# Lecture Notes: Designing a Minibinder Against Barstar

The target is barstar, the barnase inhibitor, from *Curtobacterium*; the sequence may be one domain of it.

Target sequence: MPMGREKLKALKVELGGPIESEGEVSLRLDGKRCRTRADFLREIGVALQFPPYYGANWDALEECVHDLTWLPDAHVNLVVENADQLLVSDPERELDIFVDVLRAGTEWQRALTMHLGGNSSGRISTAFAALLEGQCSSWRAE

Starting binder, 69 residues: MEKEIYLGNNFIKEEEDGKPYVNLSIYLKEDGKEKSIKFRFEIEDEEEDLKEIRENIEDFIEYAEEELQ

Backbone model:
Amino acid sequence: MPMGREKLKALKVELGGPIESEGEVSLRLDGKRCRTRADFLREIGVALQFPPYYGANWDALEECVHDLTWLPDAHVNLVVENADQLLVSDPERELDIFVDVLRAGTEWQRALTMHLGGNSSGRISTAFAALLEGQCSSWRAE
Amino acid sequence: MEKEIYLGNNFIKEEEDGKPYVNLSIYLKEDGKEKSIKFRFEIEDEEEDLKEIRENIEDFIEYAEEELQ
């Protein structure tokens, strides 16, 4: 095990079931339809059922993704299929902007979990690492 | 039929007894069946611990693939 013995003792490991669980909301986003900024901003608004005032730009995404109060009062799962295709037209720039949107100091009104998936584990882990970095920044802002 | 892997994490800071934690969920999906494993990391030093999780994500995927196979 590459982690130290002390870290292993703090690690809890549980077997689980499918992504969809009772009492949670699961909504899907297809990365193949999200290869550019414009397509991504449109598709995520559809997937998360953003209200009509959403203008499909990064500022609007920041406000809506932290809100989500129009969805059922439950934990929201956003399942991103083919996540290796997200923003591939300019992945380093646009993915960094998306991370900044998620880490903004805006208070989250609803719990949101993102699941990044596909059939290429290496590409998926790279995208996930970028999003996890955004989570770290959000914690420091509080 | 290809295997799919999903990596899941919450973006909302979660705490238990005043200490933050991170759940890394790995789902393996094949032929309509899903199996998953959840790693729960209690965070003592946010910067160092989250960096360690990030740097070892592929090792956790490999562990999950072996454990859930």

Every structure and every verdict on binding in these notes is computed by structure prediction; none of it has been measured in a laboratory.

## Strand 3, strand 1 and the inner face of the helix

Step 1 makes a single swap, I37L, in the binder's third strand, with the starting design as the baseline. It is favored by the calculation, and Leu37 joins the baseline. Ile37 rests against the target's Val13 and Leu15, and Leu37 rests against the same two residues, so the direct contacts do not separate the two side chains. The difference shows next door, where the binder's Lys38 now forms a salt bridge with the target's Glu14. In exchange, the backbone hydrogen bond between the binder's Asn9 and the target's Met114 is lost. A plausible reading is that leucine, equally greasy but differently shaped, lets its neighbors settle better.

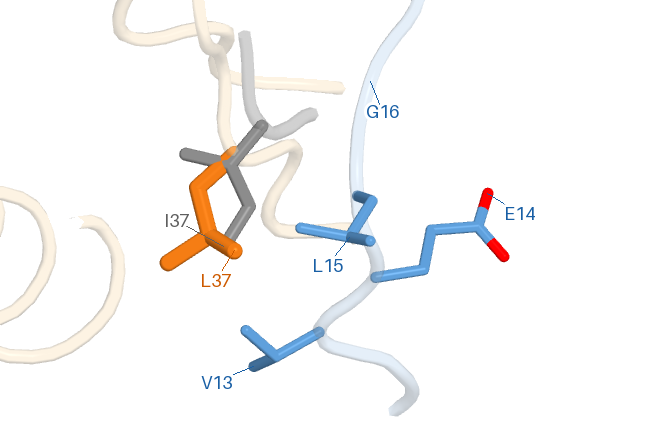
I37L beside the target's Val13, Glu14, Leu15 and Gly16, with the old side chain in gray, the new one in orange and the target's residues in blue. Each close-up shows one of several predicted models, with close polar atoms joined by dashes; a bond that most other predictions lack is treated as absent in the text.

Step 2 pairs two swaps in strand 1, L7I and N10S. The calculation disfavors the pair, and the baseline stays as it is. Leu7 sits against the target's Ile124 and Phe128 while its backbone pairs with Leu116, and Ile7 keeps all of this. Asn10 has no steady contact with the target beforehand, and Ser10 has only a fleeting one with Gln135. Elsewhere, the binder's Ile53 loses its contact with the target's Leu132, and Glu58 loses its contact with Ser125. The contacts at the swapped positions do not explain the result, and nothing here tells the two swaps apart.

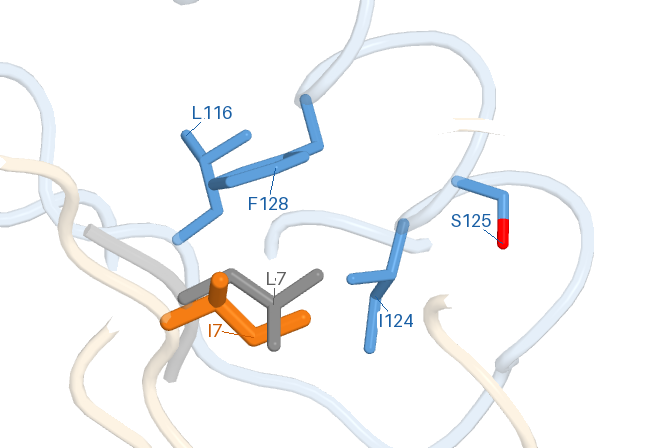
L7I beside the target's Leu116, Ile124, Ser125 and Phe128.

Step 3 changes both ends of a greasy patch: E42F at the end of strand 3 and I53H in the helix. The pair is strongly disfavored by the calculation, so neither swap is kept. In the baseline, Glu42 lies against the target's Leu11, and Ile53 fills space beside Leu8 and Leu132. The variant yields no placement reliable enough to read new contacts from. One inference is that histidine, being more polar than isoleucine, suits the neighborhood of two leucines less well, but the share of each swap stays unknown.

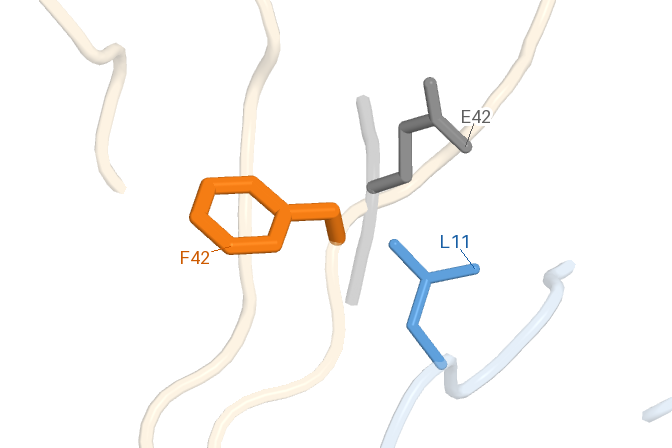
E42F near the target's Leu11, with the variant laid onto the earlier design's pose.

## The helix against the target's acidic and greasy surface

Step 4 stays on the helix with two conservative swaps, R54K and I57L. Together they are favored by the calculation, and both enter the baseline. Arg54 rests against the target's Ala129; Lys54 does the same and also forms a salt bridge with Glu133. Leu57 keeps the contacts Ile57 has, with Ser125 and Phe128. The added pairing of opposite charges at Glu133 may account for part of the gain, though the two swaps arrive together and neither can be given the credit.

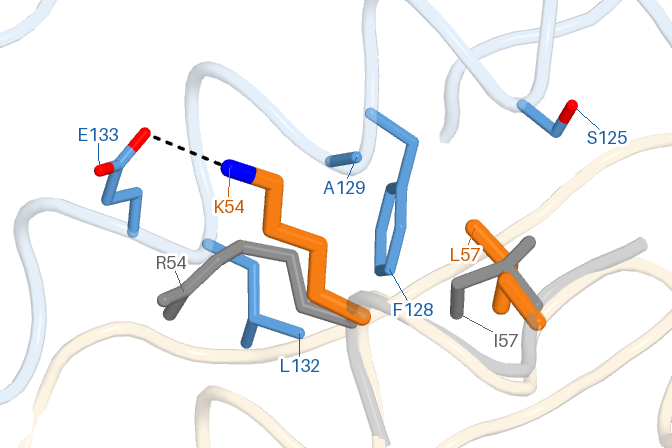
R54K and I57L beside the target's Ser125, Phe128, Ala129, Leu132 and Glu133.

## Strand 2 and the far end of strand 1

Step 5 is a lone swap in strand 2, P20K. The calculation strongly disfavors it, and Pro20 stays. Pro20 has no steady contact with the target in this baseline, whereas Lys20 lands near the target's Arg140, which carries the same positive charge. Repulsion between them is a likely part of the cost. Strand 1 shifts its contacts too: the backbone hydrogen bonds from Asn9 to the target's Met114 and from Asn10 to Gln135 both disappear.

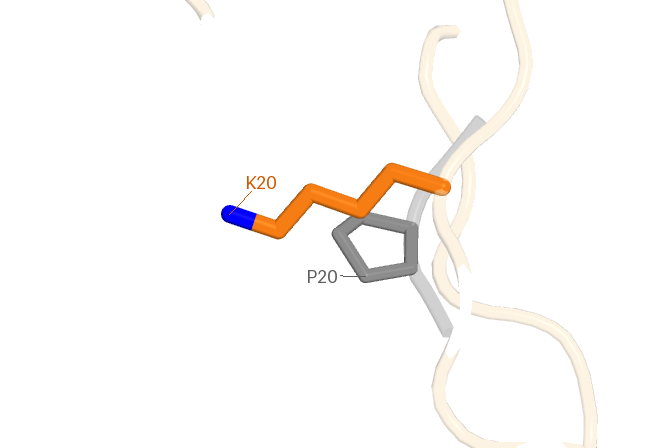
P20K, where no target residue is close enough to be drawn.

Step 6 shortens two side chains by one carbon each: I12V at the far end of strand 1 and E58D on the helix. This pair is strongly disfavored by the calculation, and the baseline does not move. Ile12 lies against the target's Trp108 and Ala111, and Val12 has no steady contact at all. Asp58, by contrast, keeps the hydrogen bond that Glu58 makes to the target's Ser125. The smaller valine may simply fill less space, which would point toward position 12, but the swaps are not tested separately.

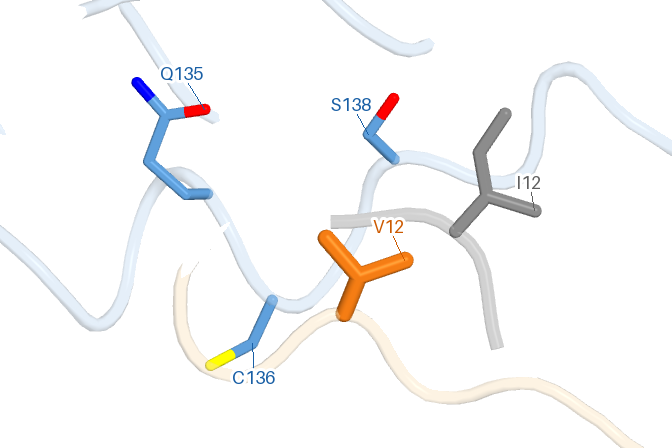
I12V near the target's Gln135, Cys136 and Ser138, with the old binder laid onto the new pose.

## The charged side chains of strand 3

Step 7 reverses a charge in the middle of strand 3 with K38E, on its own. The swap is disfavored by the calculation, and Lys38 remains. Lys38 does two jobs in the baseline: its backbone pairs with that of the target's Glu14, and its side chain forms a salt bridge with the same residue. Glu38 keeps the backbone pairing but loses the salt bridge. With only one swap in play, the inference is fairly direct: an acid facing an acid gives up an attraction and probably adds a repulsion.

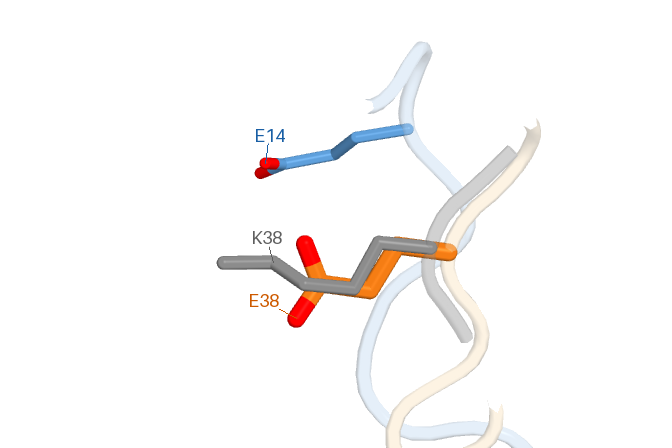
K38E beside the target's Glu14.

Step 8 repeats that reversal and adds a second one two residues along, giving K38E and R40E together. The double swap is also disfavored by the calculation, and the baseline holds. Glu38 again keeps only its backbone pairing with the target's Glu14. Glu40 still lies against the target's Lys12, and its backbone now pairs with Leu11 as well as Lys12, yet no salt bridge to Lys12 appears. The lost attraction at Glu14 remains the likeliest cost, while the effect of R40E alone cannot be read from this step.

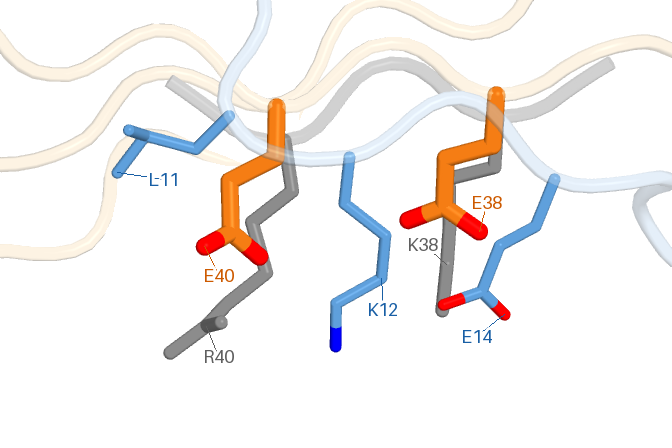
K38E and R40E beside the target's Leu11, Lys12 and Glu14.

## Strand 1 at the target's helix

Step 9 combines L7H in strand 1 with E58A on the helix. It is strongly disfavored by the calculation, and both original residues stay. Leu7 nestles among the target's Ile124, Ser125 and Phe128, and Glu58 holds a hydrogen bond to Ser125. The variant has no dependable predicted placement, so its own contacts cannot be described. It is reasonable to suspect that a polar histidine fits poorly beside isoleucine and phenylalanine, and alanine certainly cannot replace a side-chain hydrogen bond. Which loss matters more is left open.

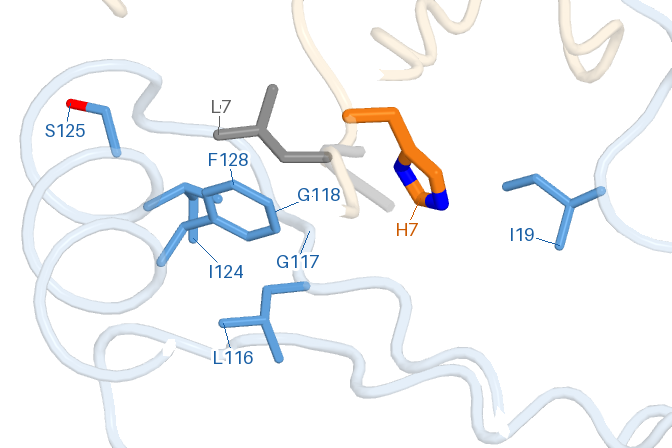
L7H near the target's Ile19, Leu116, Gly117, Gly118, Ile124, Ser125 and Phe128, with the variant laid onto the earlier design's pose.

Step 10 returns to P20K, now accompanied by N9S in strand 1. The pair is favored by the calculation, and both swaps join the baseline. Ser9 keeps its contact with the target's Phe128 and its hydrogen bond to Gln135, but gives up the backbone pairing with Met114. Lys20 now lies along the target's Trp139 instead of sitting near Arg140 as in step 5. Phe11 also reaches Trp139, and its backbone pairs with that of Arg140. The same lysine therefore fares differently in different company, perhaps because it is no longer set against a like charge. N9S is not tested alone, so the gain belongs to the pair.

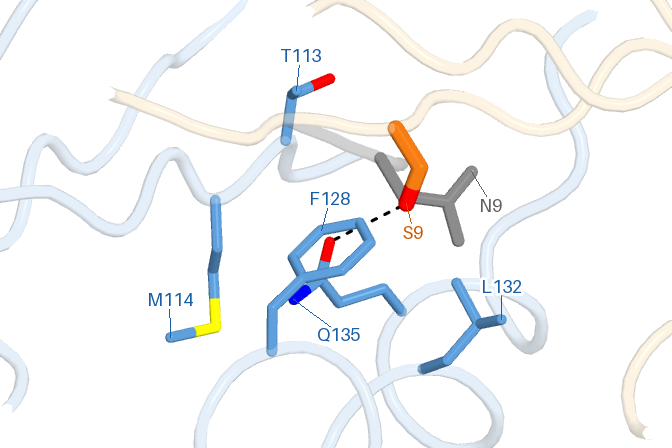
N9S beside the target's Thr113, Met114, Phe128, Leu132 and Gln135.

## The strand ends and the middle of strand 3

Step 11 swaps E15L in the loop after strand 1 and F39A in strand 3. The calculation strongly disfavors the combination, and neither is kept. Glu15 touches the target's Ala141 and pairs backbone to backbone with Glu142; Leu15 has no steady contact. Phe39 covers the target's Leu11 and Val13, while Ala39 makes only passing contact with Ala10, Lys12 and Val13. Both positions lose ground, and the small alanine plausibly leaves a greasy surface uncovered, though the step does not divide the blame.

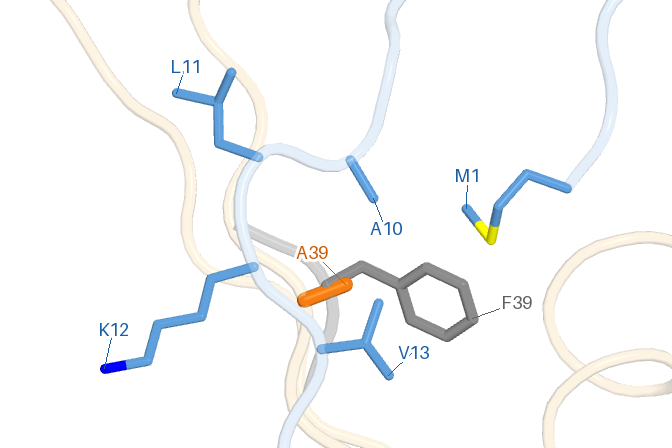
F39A beside the target's Met1, Ala10, Leu11, Lys12 and Val13.

Step 12 introduces I12D in strand 1 and K38R in strand 3. It is strongly disfavored by the calculation, leaving the baseline unchanged. Ile12 now sits against the target's Arg140 and Glu142, and Asp12 keeps no more than a glancing contact with Arg140. Arg38 preserves both the backbone pairing and the salt bridge with the target's Glu14. Since the contacts at position 38 largely survive, the acid near Glu142 is the more suspect change, but this is an inference from a paired test.

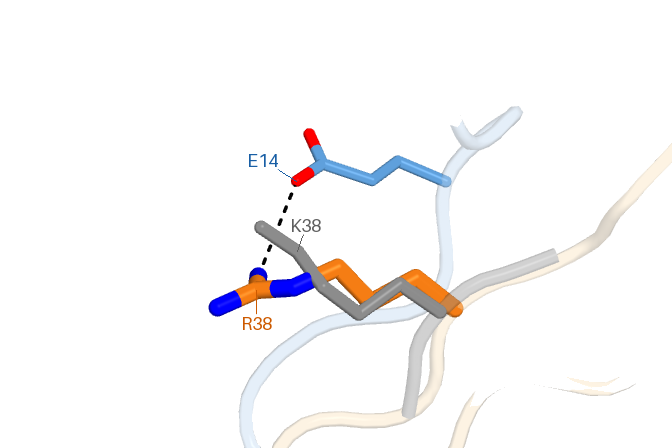
K38R beside the target's Glu14.

Step 13 tries Y21W in strand 2 with K38P in strand 3. This pair, too, is strongly disfavored by the calculation, and the baseline stands. Tyr21 has only slight contact with the target's Trp139, whereas Lys38 has its backbone pairing and salt bridge with Glu14. No trustworthy pose emerges for the variant. Proline has no charge to offer Glu14 and is generally a poor fit in a hydrogen-bonded strand, so it may well contribute; Y21W cannot be judged separately.

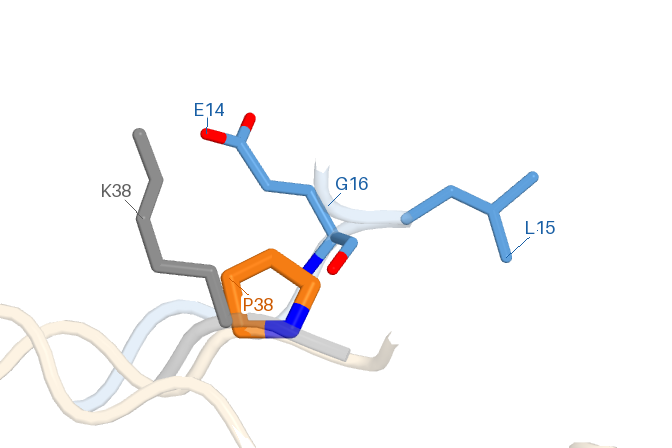
K38P near the target's Glu14, Leu15 and Gly16, with the variant laid onto the earlier design's pose.

## Aromatic and charged contacts across the interface

Step 14 swaps Y27I in strand 2 and L57F on the helix. The two are strongly disfavored by the calculation and are not kept. Tyr27 touches the target's Pro18, Ile19 and His115 and hydrogen-bonds to His115; Ile27 keeps Ile19 and His115 but loses Pro18 and the hydrogen bond. Phe57 retains Phe128, gives up Ser125 and reaches Ala129 and Leu132. The whole binder also shifts in its predicted pose. Isoleucine cannot make tyrosine's side-chain hydrogen bond, and the bulkier Phe57 may help push the binder out of place, but the contacts do not say which matters more.

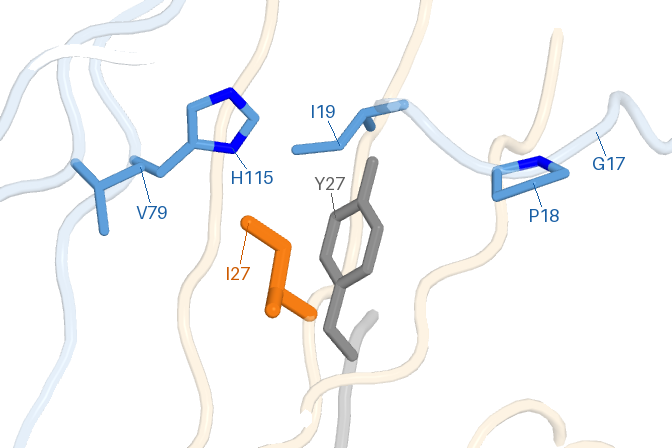
Y27I beside the target's Gly17, Pro18, Ile19, Val79 and His115.

Step 15 replaces two basic residues with greasy ones, R40F in strand 3 and K54I on the helix. Once more the calculation strongly disfavors the pair, and the baseline is unchanged. Arg40 holds a salt bridge with the target's Glu142, and Lys54 holds one with Glu133. Phe40 gains contact with Lys12 and Glu14, and Ile54 still touches Ala129, Leu132 and Glu133, but both salt bridges are gone. Losing positive charge beside acidic residues is the likely common thread, with the two losses not separated.

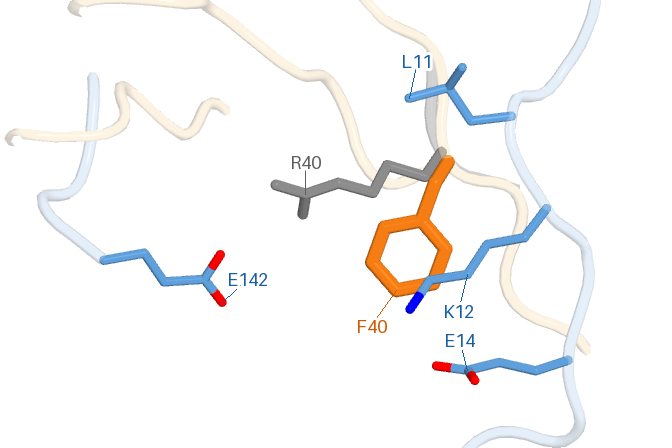
R40F beside the target's Leu11, Lys12, Glu14 and Glu142.

Step 16 moves one hydroxyl group off the interface and another onto it: Y6F in strand 1 and F41Y in strand 3. The exchange is disfavored by the calculation, and Tyr6 and Phe41 stay. Phe6 keeps the target's Val79, Leu116 and Gly117, loses Ile19 and gains Glu81. Tyr41 keeps Leu11 but loses Leu8. A polar hydroxyl may sit less comfortably beside those leucines, though the differences are small and the two swaps are not tested apart.

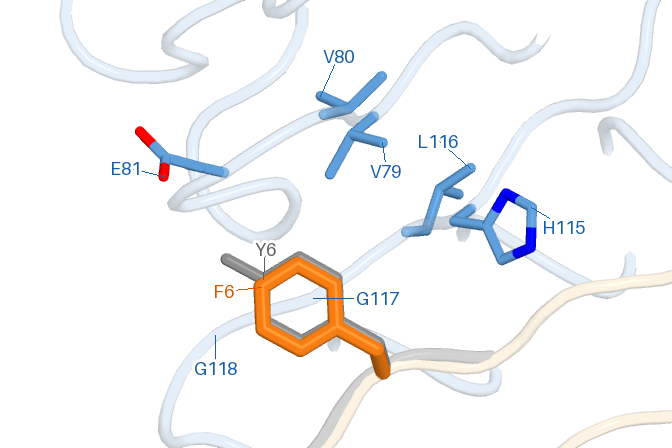
Y6F beside the target's Val79, Val80, Glu81, His115, Leu116, Gly117 and Gly118.

## The complete interface

The overall best design is the baseline set in step 10. It carries N9S, P20K, I37L, R54K and I57L, and is strongly favored over the starting design by the calculation.

Final binder sequence: MEKEIYLGSNFIKEEEDGKKYVNLSIYLKEDGKEKSLKFRFEIEDEEEDLKEIKENLEDFIEYAEEELQ

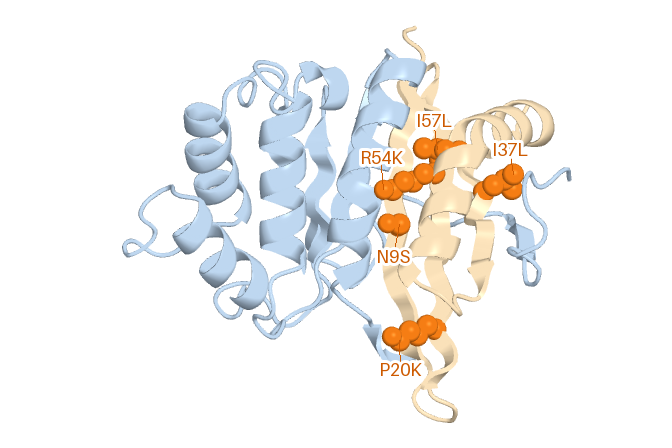
The whole final complex, with the target in pale blue, the binder in pale orange and the side chains that differ from the start shown as orange spheres.

## What this target wants from a binder

The predictions favor a binder that pairs its strands with the target's and lays a helix beside them. In strand 3, position 38 asks for a basic side chain facing the target's Glu14. The isolated K38E swap makes this the clearest charge lesson; arginine keeps the salt bridge but is tried only alongside I12D, so it stays unjudged. Position 37 prefers leucine over isoleucine, also in an isolated test. Phe39 and Phe41 cover greasy residues, and the predictions give no reason to shrink the first or add a hydroxyl to the second, although both swaps are tested in pairs.

In strand 1, position 7 appears to want leucine against the target's Ile124 and Phe128, and position 12 a greasy side chain at least as large as isoleucine. Both readings come from paired swaps. On the helix, Lys54 suits the target's Glu133, Leu57 suits the greasy surface around Phe128, and Glu58 offers a hydrogen bond to Ser125; again, no swap there is tested alone. Tyr27 is worth keeping for its contacts with Pro18, Ile19 and His115, with the same caution.

Position 20 teaches about context: lysine is strongly disfavored alone yet favored together with Ser9, when it lies along Trp139. The things to avoid are acids facing Glu14, probably an acid near Glu142, proline within the paired strand, and the loss of basic residues beside the target's acids.